# Mutating a minibinder against a pyridoxamine 5'-phosphate oxidase domain protein

A strand-borne tyrosine marks the site on the target, a pyridoxamine 5'-phosphate oxidase N-terminal domain-containing protein. The first two helices of a 64-residue minibinder both rest against it. All structures and binding outcomes here are computed, and none is measured.

Target sequence: MSILFSGKVQTITRVRGPWRQTRAKGEVLTGRFFYMLPTVEIYKAMPNAPGMDQSEIDTFLARSKTPLRLGTTNAKGEPNIHPVWYHYLTNKLYFMSYKDAVKVRNLKQNKTVYFSVDTDAMPNTGVKGRGTAIIVKDAGKALSLSEKIIAKYLGDLNSSMAKSMVDRVKKGSEILVEITPQYFSTWDYNK

Starting binder: MSDDFTDEDRAKYRAYIREVIEELLEDAAGDDDEEELLNMLLDYLAMEFGADMVLDVYEEIRGE

Modelled complex:
Amino acid sequence: MSILFSGKVQTITRVRGPWRQTRAKGEVLTGRFFYMLPTVEIYKAMPNAPGMDQSEIDTFLARSKTPLRLGTTNAKGEPNIHPVWYHYLTNKLYFMSYKDAVKVRNLKQNKTVYFSVDTDAMPNTGVKGRGTAIIVKDAGKALSLSEKIIAKYLGDLNSSMAKSMVDRVKKGSEILVEITPQYFSTWDYNK
Amino acid sequence: MSDDFTDEDRAKYRAYIREVIEELLEDAAGDDDEEELLNMLLDYLAMEFGADMVLDVYEEIRGE
């Protein structure tokens, strides 16, 4: 069993600086015909803390192997928190699940999810937010992205465990969920 | 106790956990990394189903 220890310790060195709010792809030029790539609002988690821009978020989420903490809500409105292996691509987050798991039941009746990925050591670094979760129906996409998740956490696809996980996605007993973030709230105390 | 499982859900999840563990034990039997893969699998399953249920199922298998 793996237990991630959130590493926020009592002493945080703060650098005073201007509050900065950076939009995902928000620096794209505007013109007569508005070309909207899907954008995600980017916030600093605290006014005086360094945040991340889009490139830093992309790098952090692509490289972190800390399981994503997923927040779901049941039919009674009660929250639950699920650690999941994830893959980040193009402002989307992907995770695998057993098709009948509690988190899947929850997101089918309430697509709003919360998520957090952070370090468990000083200096603290992390990204959290809210988004909409949907099950990926395209079998080819589900398989390809699931293979990226498996390879990320197992190193490659060659082990018996990796092959078994791939087979479960092919058989449909494991499914892939896509989270479309509404916003990222960020902190990076390495700055 | 660890989650909002019905009795039917618990039975289904325990059966799935058992199937997944037994498949790994069969497929990785004799491999040098069997123990490492098993530990990674148990951790992965615990993320989905909770450690108590996973460990109960694993201990049942070991007792056989």

Each mutant is built on the incumbent, the best design so far, and compared with it. Mutations are in the binder, and the residues they contact belong to the target.

## The Val102 edge and the Trp85 patch

Phe5Arg replaces a loop residue that packs against target Val102. For this mutant, predicted affinity declines sharply. No reliable pose emerges, perhaps because the added positive charge is unwelcome near target Arg105.

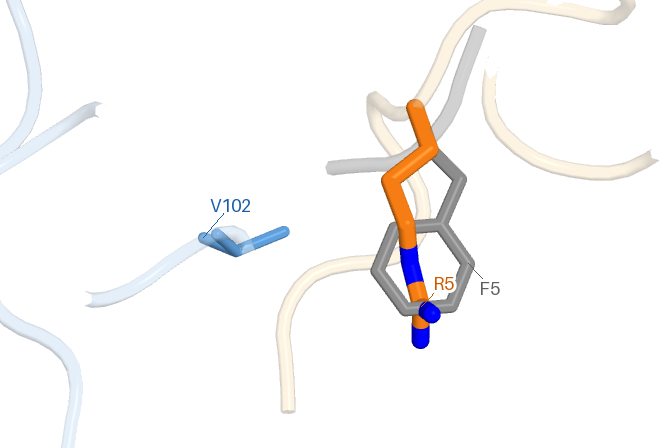
Phe5Arg overlaid on the earlier pose beside Val102, with the old side chain gray, the new one orange and target residues blue. Each close-up shows one of several predicted models, with close polar atoms joined by dashes; only those that persist from model to model count as bonds in the text.

Met47Arg changes a helix 2 residue lying against Pro67, Pro83 and Trp85. Should the binder carry it, affinity is expected to fall steeply. The pose shifts and the arginine only grazes these residues, suggesting that this nonpolar patch accommodates a charge poorly.

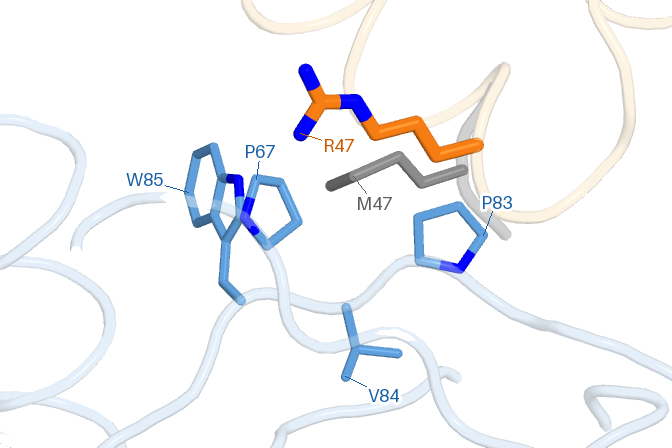
Met47Arg with target Pro67, Pro83, Val84 and Trp85.

Tyr16His/Leu24Val/Tyr44Leu alters both helices. Tyr16 packs on Tyr98 and Arg168 and hydrogen-bonds to Glu174, Leu24 meets Ser160 and Met161, and Tyr44 covers Trp85 and Met165. Introducing all three brings a large predicted decline. The complex is not confidently placed; smaller side chains may leave gaps, but none is individually implicated.

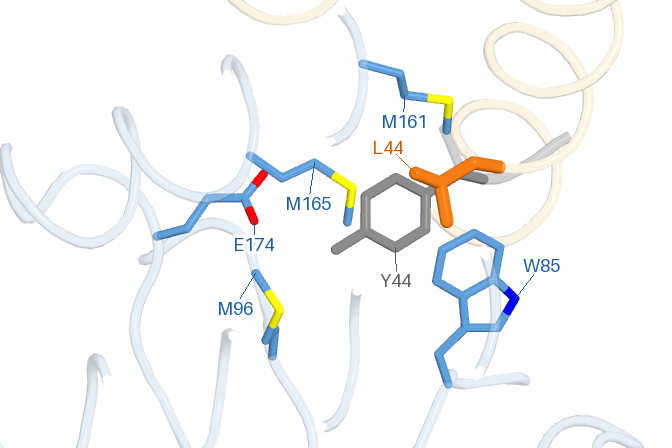
Tyr44Leu with target Trp85, Met96, Met161, Met165 and Glu174.

## Around Asp100, Arg105 and Arg168

In Tyr13Ile/Asp43Ile/Glu48Tyr, Asp43 has no steady partner. Tyr13 packs on Tyr98, Asp100 and Ala101 and hydrogen-bonds to Arg105 and the Asp100 backbone, while Glu48 bonds to the Tyr98 backbone and pairs with Lys103. Modeling suggests that the binder loses much of its affinity. No dependable pose remains, possibly because several polar anchors go at once.

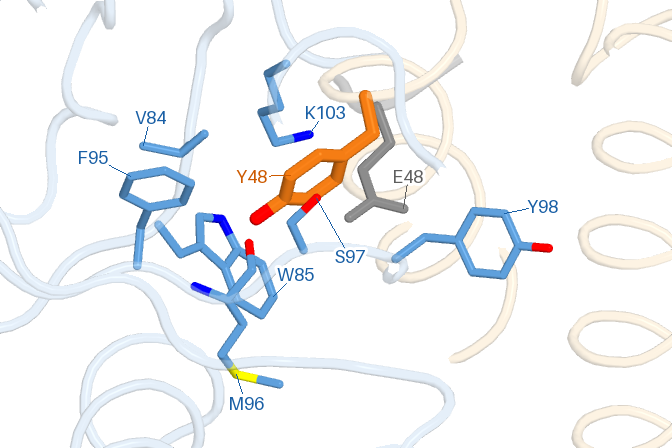
Glu48Tyr overlaid on the earlier pose near target Ser97, Tyr98 and Lys103.

Lys12Leu removes a helix 1 lysine that lies against Asp100 and forms a salt bridge with it. The mutation seems strongly unfavorable to predicted binding. Its pose is uncertain, and leucine's inability to pair with the carboxylate is the likely cause.

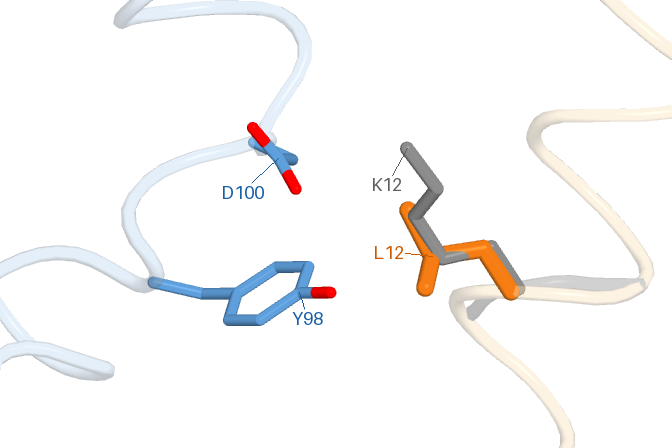
Lys12Leu overlaid on the earlier pose with target Tyr98 and Asp100.

Asp4Glu/Asp9Ser/Glu23Asp changes a hydrogen-bond partner of Asn74 and the salt-bridge partners of Arg105 and Arg168, respectively. For this mutant, computed affinity drops steeply. No credible pose results. Serine cannot form a salt bridge, but the other mutations may contribute.

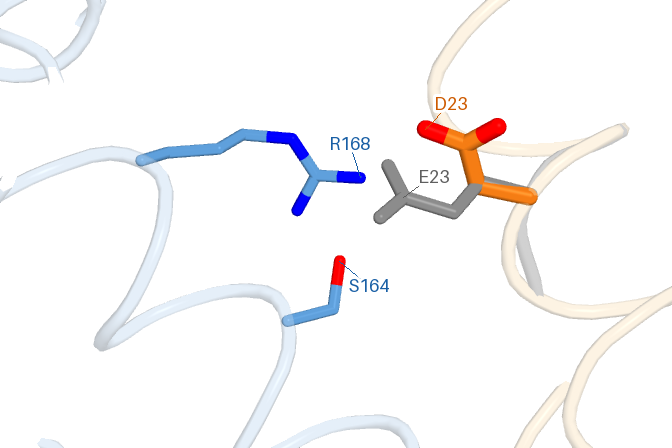
Glu23Asp overlaid on the earlier pose with target Ser164 and Arg168.

Asp4Gln/Tyr16Asn neutralizes an acid that bonds to Asn74 near the like-charged Glu78, and removes the ring lying against Tyr98 and Arg168. Should the binder carry both, affinity is expected to hold steady. Gln4 bonds to Asn80 and, through backbone, to Arg105, while Asn16 retains only Tyr98. Binder Asp31 gains a bond to Ser160 and Glu23 loses its Arg168 bridge, so gains and losses may cancel.

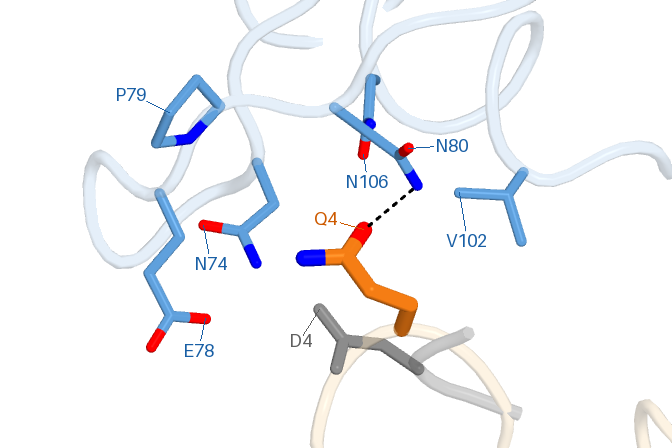
Asp4Gln with target Asn74, Glu78 and Asn80.

Val20Ala/Asp43Phe trims a side chain resting on Arg168 and enlarges one with no steady contact. Introducing the pair gives no clear shift in predicted binding. Ala20 scarcely reaches Arg168 and Phe43 only brushes Pro67 and Trp85, so the ring apparently finds little to grip.

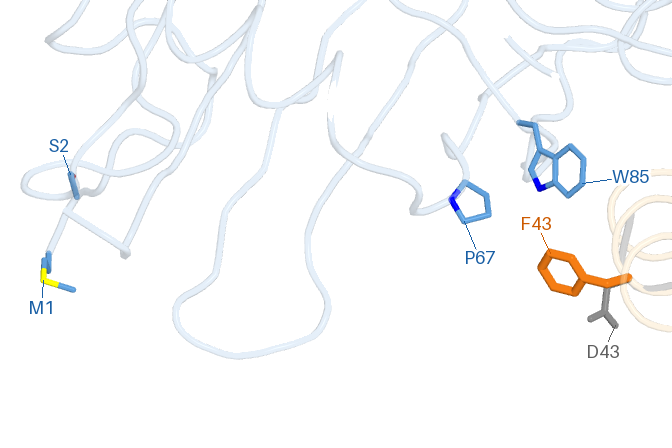
Asp43Phe with target Pro67 and Trp85.

Asp9Glu/Met53Ile lengthens the acid paired with Arg105 and changes a helix 3 residue without a stable target contact. Modeling suggests that the binder gains affinity, and this mutant becomes the incumbent. Glu9 keeps the bridge and Ile53 still has no partner, so the contacts do not explain the gain.

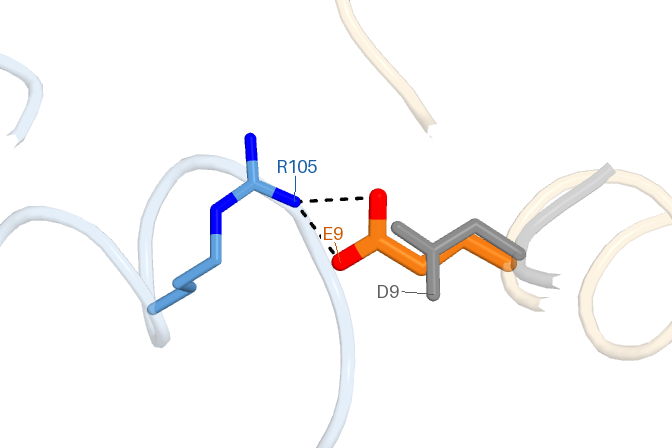
Asp9Glu with target Arg105.

## Tyr98 and the Ser160–Met165 helix

Tyr16Glu/Asp31Glu replaces the ring contacting Tyr98, Arg168 and Glu174, and extends a loop acid that grazes Ser160. The pair seems unfavorable to predicted binding. Glu16 keeps only Tyr98, Glu31 remains marginal, and binder Lys12 and Tyr13 lose their packing on Tyr98. Repulsion between Glu16 and target Glu174 may contribute.

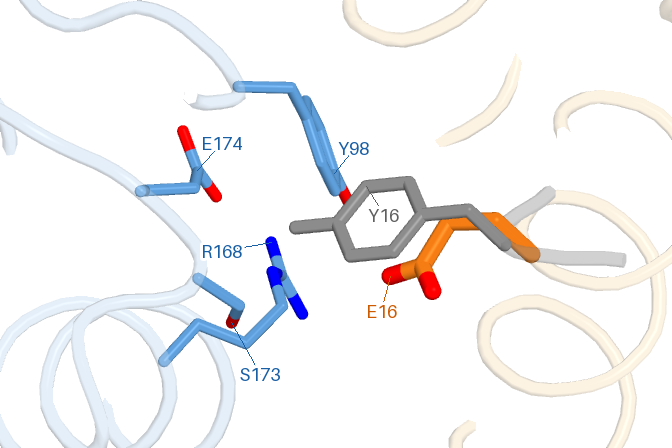
Tyr16Glu with target Tyr98, Arg168, Ser173 and Glu174.

Leu37Ile/Glu48Pro changes two helix 2 residues. Leu37 rests on Ser159, and Glu48 bonds to Ser97, the Tyr98 backbone and Lys103. For this mutant, predicted affinity declines sharply. No trustworthy pose is found; proline cannot make those side-chain bonds and may distort the helix, although its effect is not isolated.

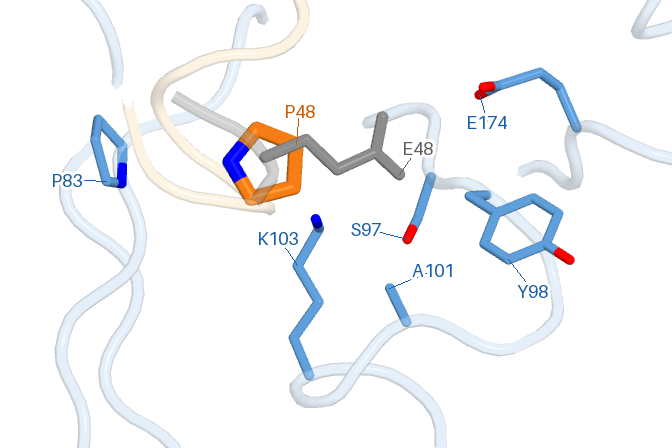
Glu48Pro overlaid on the earlier pose with target Ser97, Tyr98 and Lys103.

Leu37Gln puts an amide in place of the leucine against Ser159. Should the binder carry it, affinity is expected to rise, and it joins the incumbent. Gln37 hydrogen-bonds to the backbone of Ser160 and Met161, probably satisfying polar groups near the start of a target helix, which leucine cannot do. Binder Asp31 also gains a bond to Ser160.

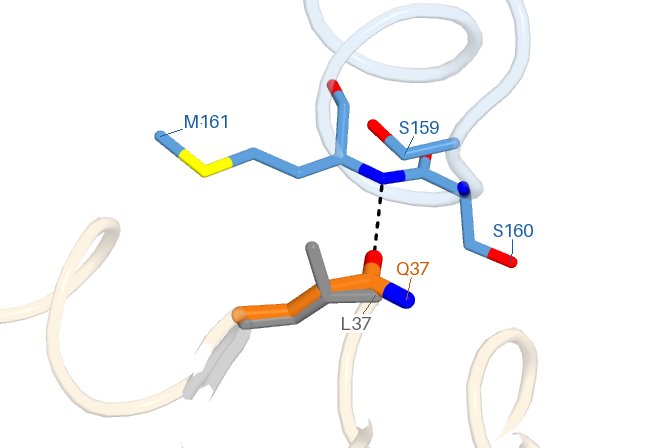
Leu37Gln with target Ser159, Ser160 and Met161.

Phe5Glu/Glu9Asp/Asp27Asn replaces the ring on Val102, shortens the partner of Arg105, and neutralizes a residue whose backbone bonds to Ser160. Introducing them leaves predicted binding about level, and the incumbent stays. Glu5 only skims Val102 and Arg105, while the bridge and backbone bond persist, suggesting that the ring is dispensable.

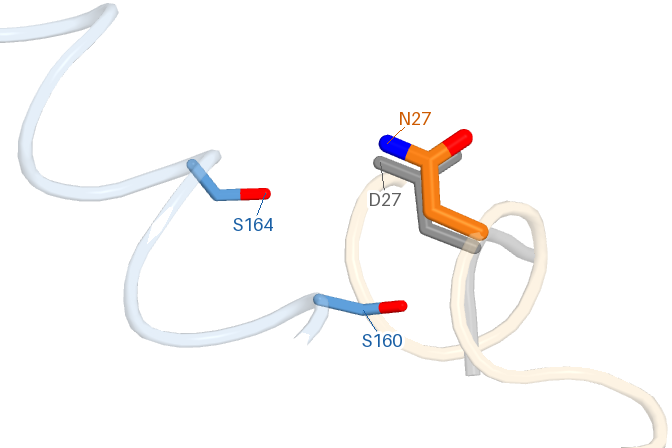
Asp27Asn with target Ser160 and Ser164.

Phe5Leu/Ala28Val/Glu48Gln alters the Val102 contact, a residue grazing Ser160, and the acid bonded to Ser97, Tyr98 and Lys103. Modeling suggests that the binder loses affinity. Leu5 and Val28 hardly engage the target, and Gln48 retains only the Tyr98 backbone bond. The lost Lys103 bridge is a plausible but unisolated cause.

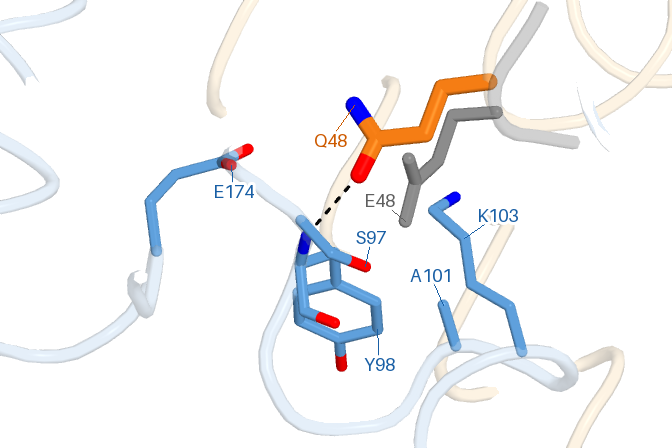
Glu48Gln with target Ser97, Tyr98 and Lys103.

Phe5Glu/Tyr13His/Leu41Tyr changes the ring on Val102, the tyrosine spanning Tyr98 and Asp100 to Val102, and a leucine against Met161. The combination seems favorable to predicted binding and becomes the incumbent. Glu5 makes little contact, and His13 keeps Tyr98 and the Asp100 backbone bond. Tyr41 covers Met161, Ser164 and Met165 and hydrogen-bonds to Ser164, while binder Glu19 gains a bridge to Arg168. The broader coverage may help, but the credit cannot be divided.

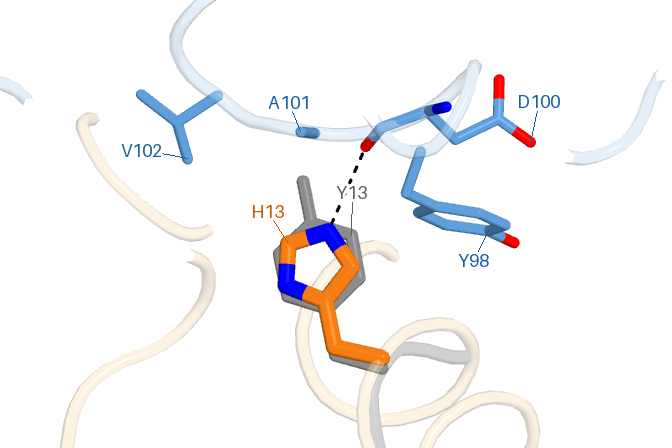
Tyr13His with target Tyr98, Asp100, Ala101 and Val102.

## The helix 1 face at Arg168

Glu19Trp replaces the acid newly paired with Arg168. For this mutant, computed affinity falls steeply. Its placement is unreliable. Earlier incumbents manage without this bridge, so the bulky indole may matter as well as the lost charge.

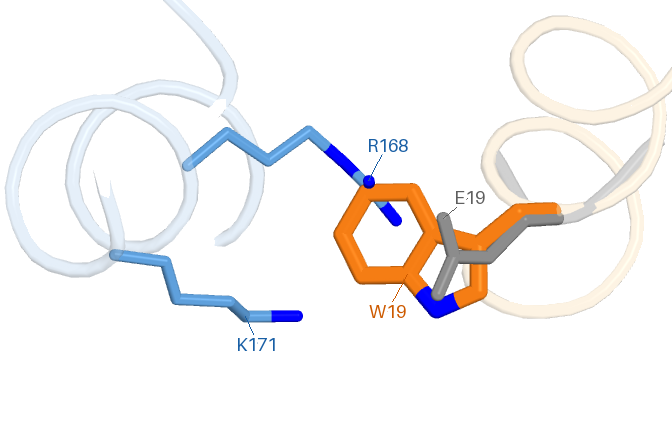
Glu19Trp overlaid on the earlier pose with target Arg168 and Lys171.

Glu19Asp/Glu23Asp shortens both acids that pair with Arg168. Should the binder carry them, affinity is expected to stay about the same, and they are not retained. Both bridges survive, probably because the flexible arginine can meet either length.

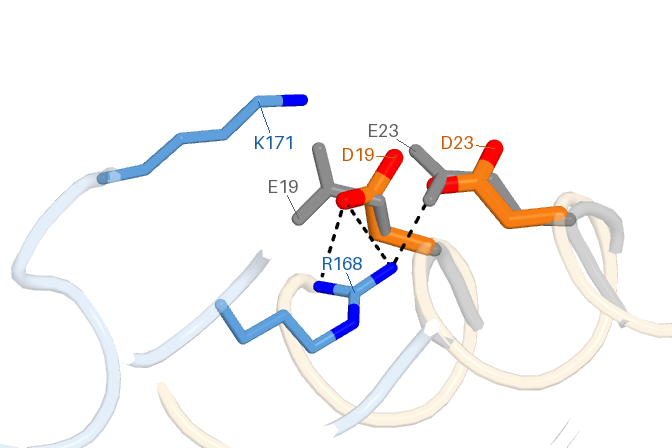
Glu19Asp and Glu23Asp with target Arg168 and Lys171.

Tyr16His shrinks the ring that packs on Tyr98, Arg168, Ser173 and Glu174 and hydrogen-bonds to the last. Introducing it brings no clear shift in predicted binding, and Tyr16 stays. His16 touches only Tyr98, so the other contacts appear expendable. This points toward Leu24Val or Tyr44Leu in the earlier triple mutant, although the background differs.

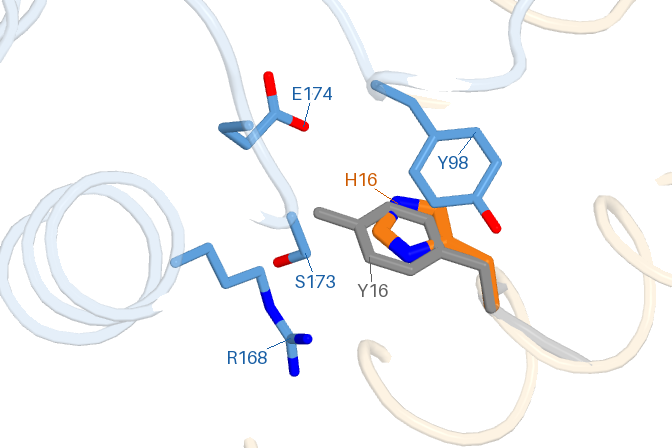
Tyr16His with target Tyr98, Arg168, Ser173 and Glu174.

## The interface as a whole

The best design carries Phe5Glu/Asp9Glu/Tyr13His/Leu37Gln/Leu41Tyr/Met53Ile. It is predicted to bind far better than the starting binder, with a confidently modeled interface.

Final binder: MSDDETDEERAKHRAYIREVIEELLEDAAGDDDEEEQLNMYLDYLAMEFGADIVLDVYEEIRGE

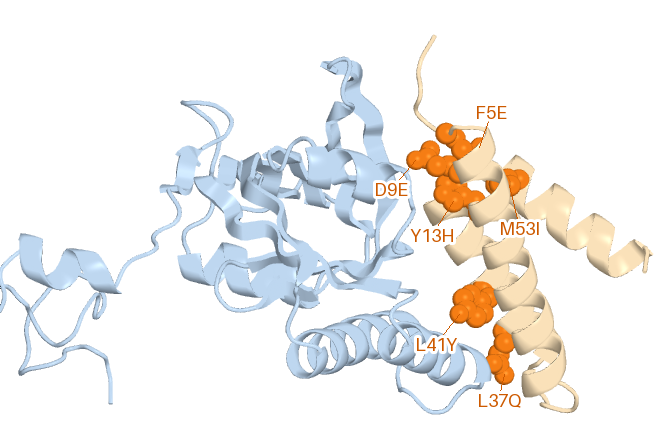
The final complex, with the target pale blue, the binder pale orange and side chains that differ from the start as orange spheres.

The predictions favor nonpolar packing bordered by matched charges. Single mutants give the clearest guidance: binder position 47 suits a nonpolar side chain against target Pro67, Pro83 and Trp85, position 12 a lysine for Asp100, position 19 an acid for Arg168, and position 37 an amide for the Ser160 and Met161 backbone.

Combined mutants, less decisively, favor glutamate at binder position 48 for target Ser97, Tyr98 and Lys103, and acids of either length at 9 and 23 for Arg105 and Arg168. They also support keeping Leu24, Tyr41 and Tyr44 over the target's methionines, with tyrosine or histidine at 13 and 16 against Tyr98.

The predictions disfavor arginine at binder positions 5 and 47, leucine at 12 and tryptophan at 19. On weaker evidence, they also disfavor an acid at 16 and any loss of the carboxylate at 48.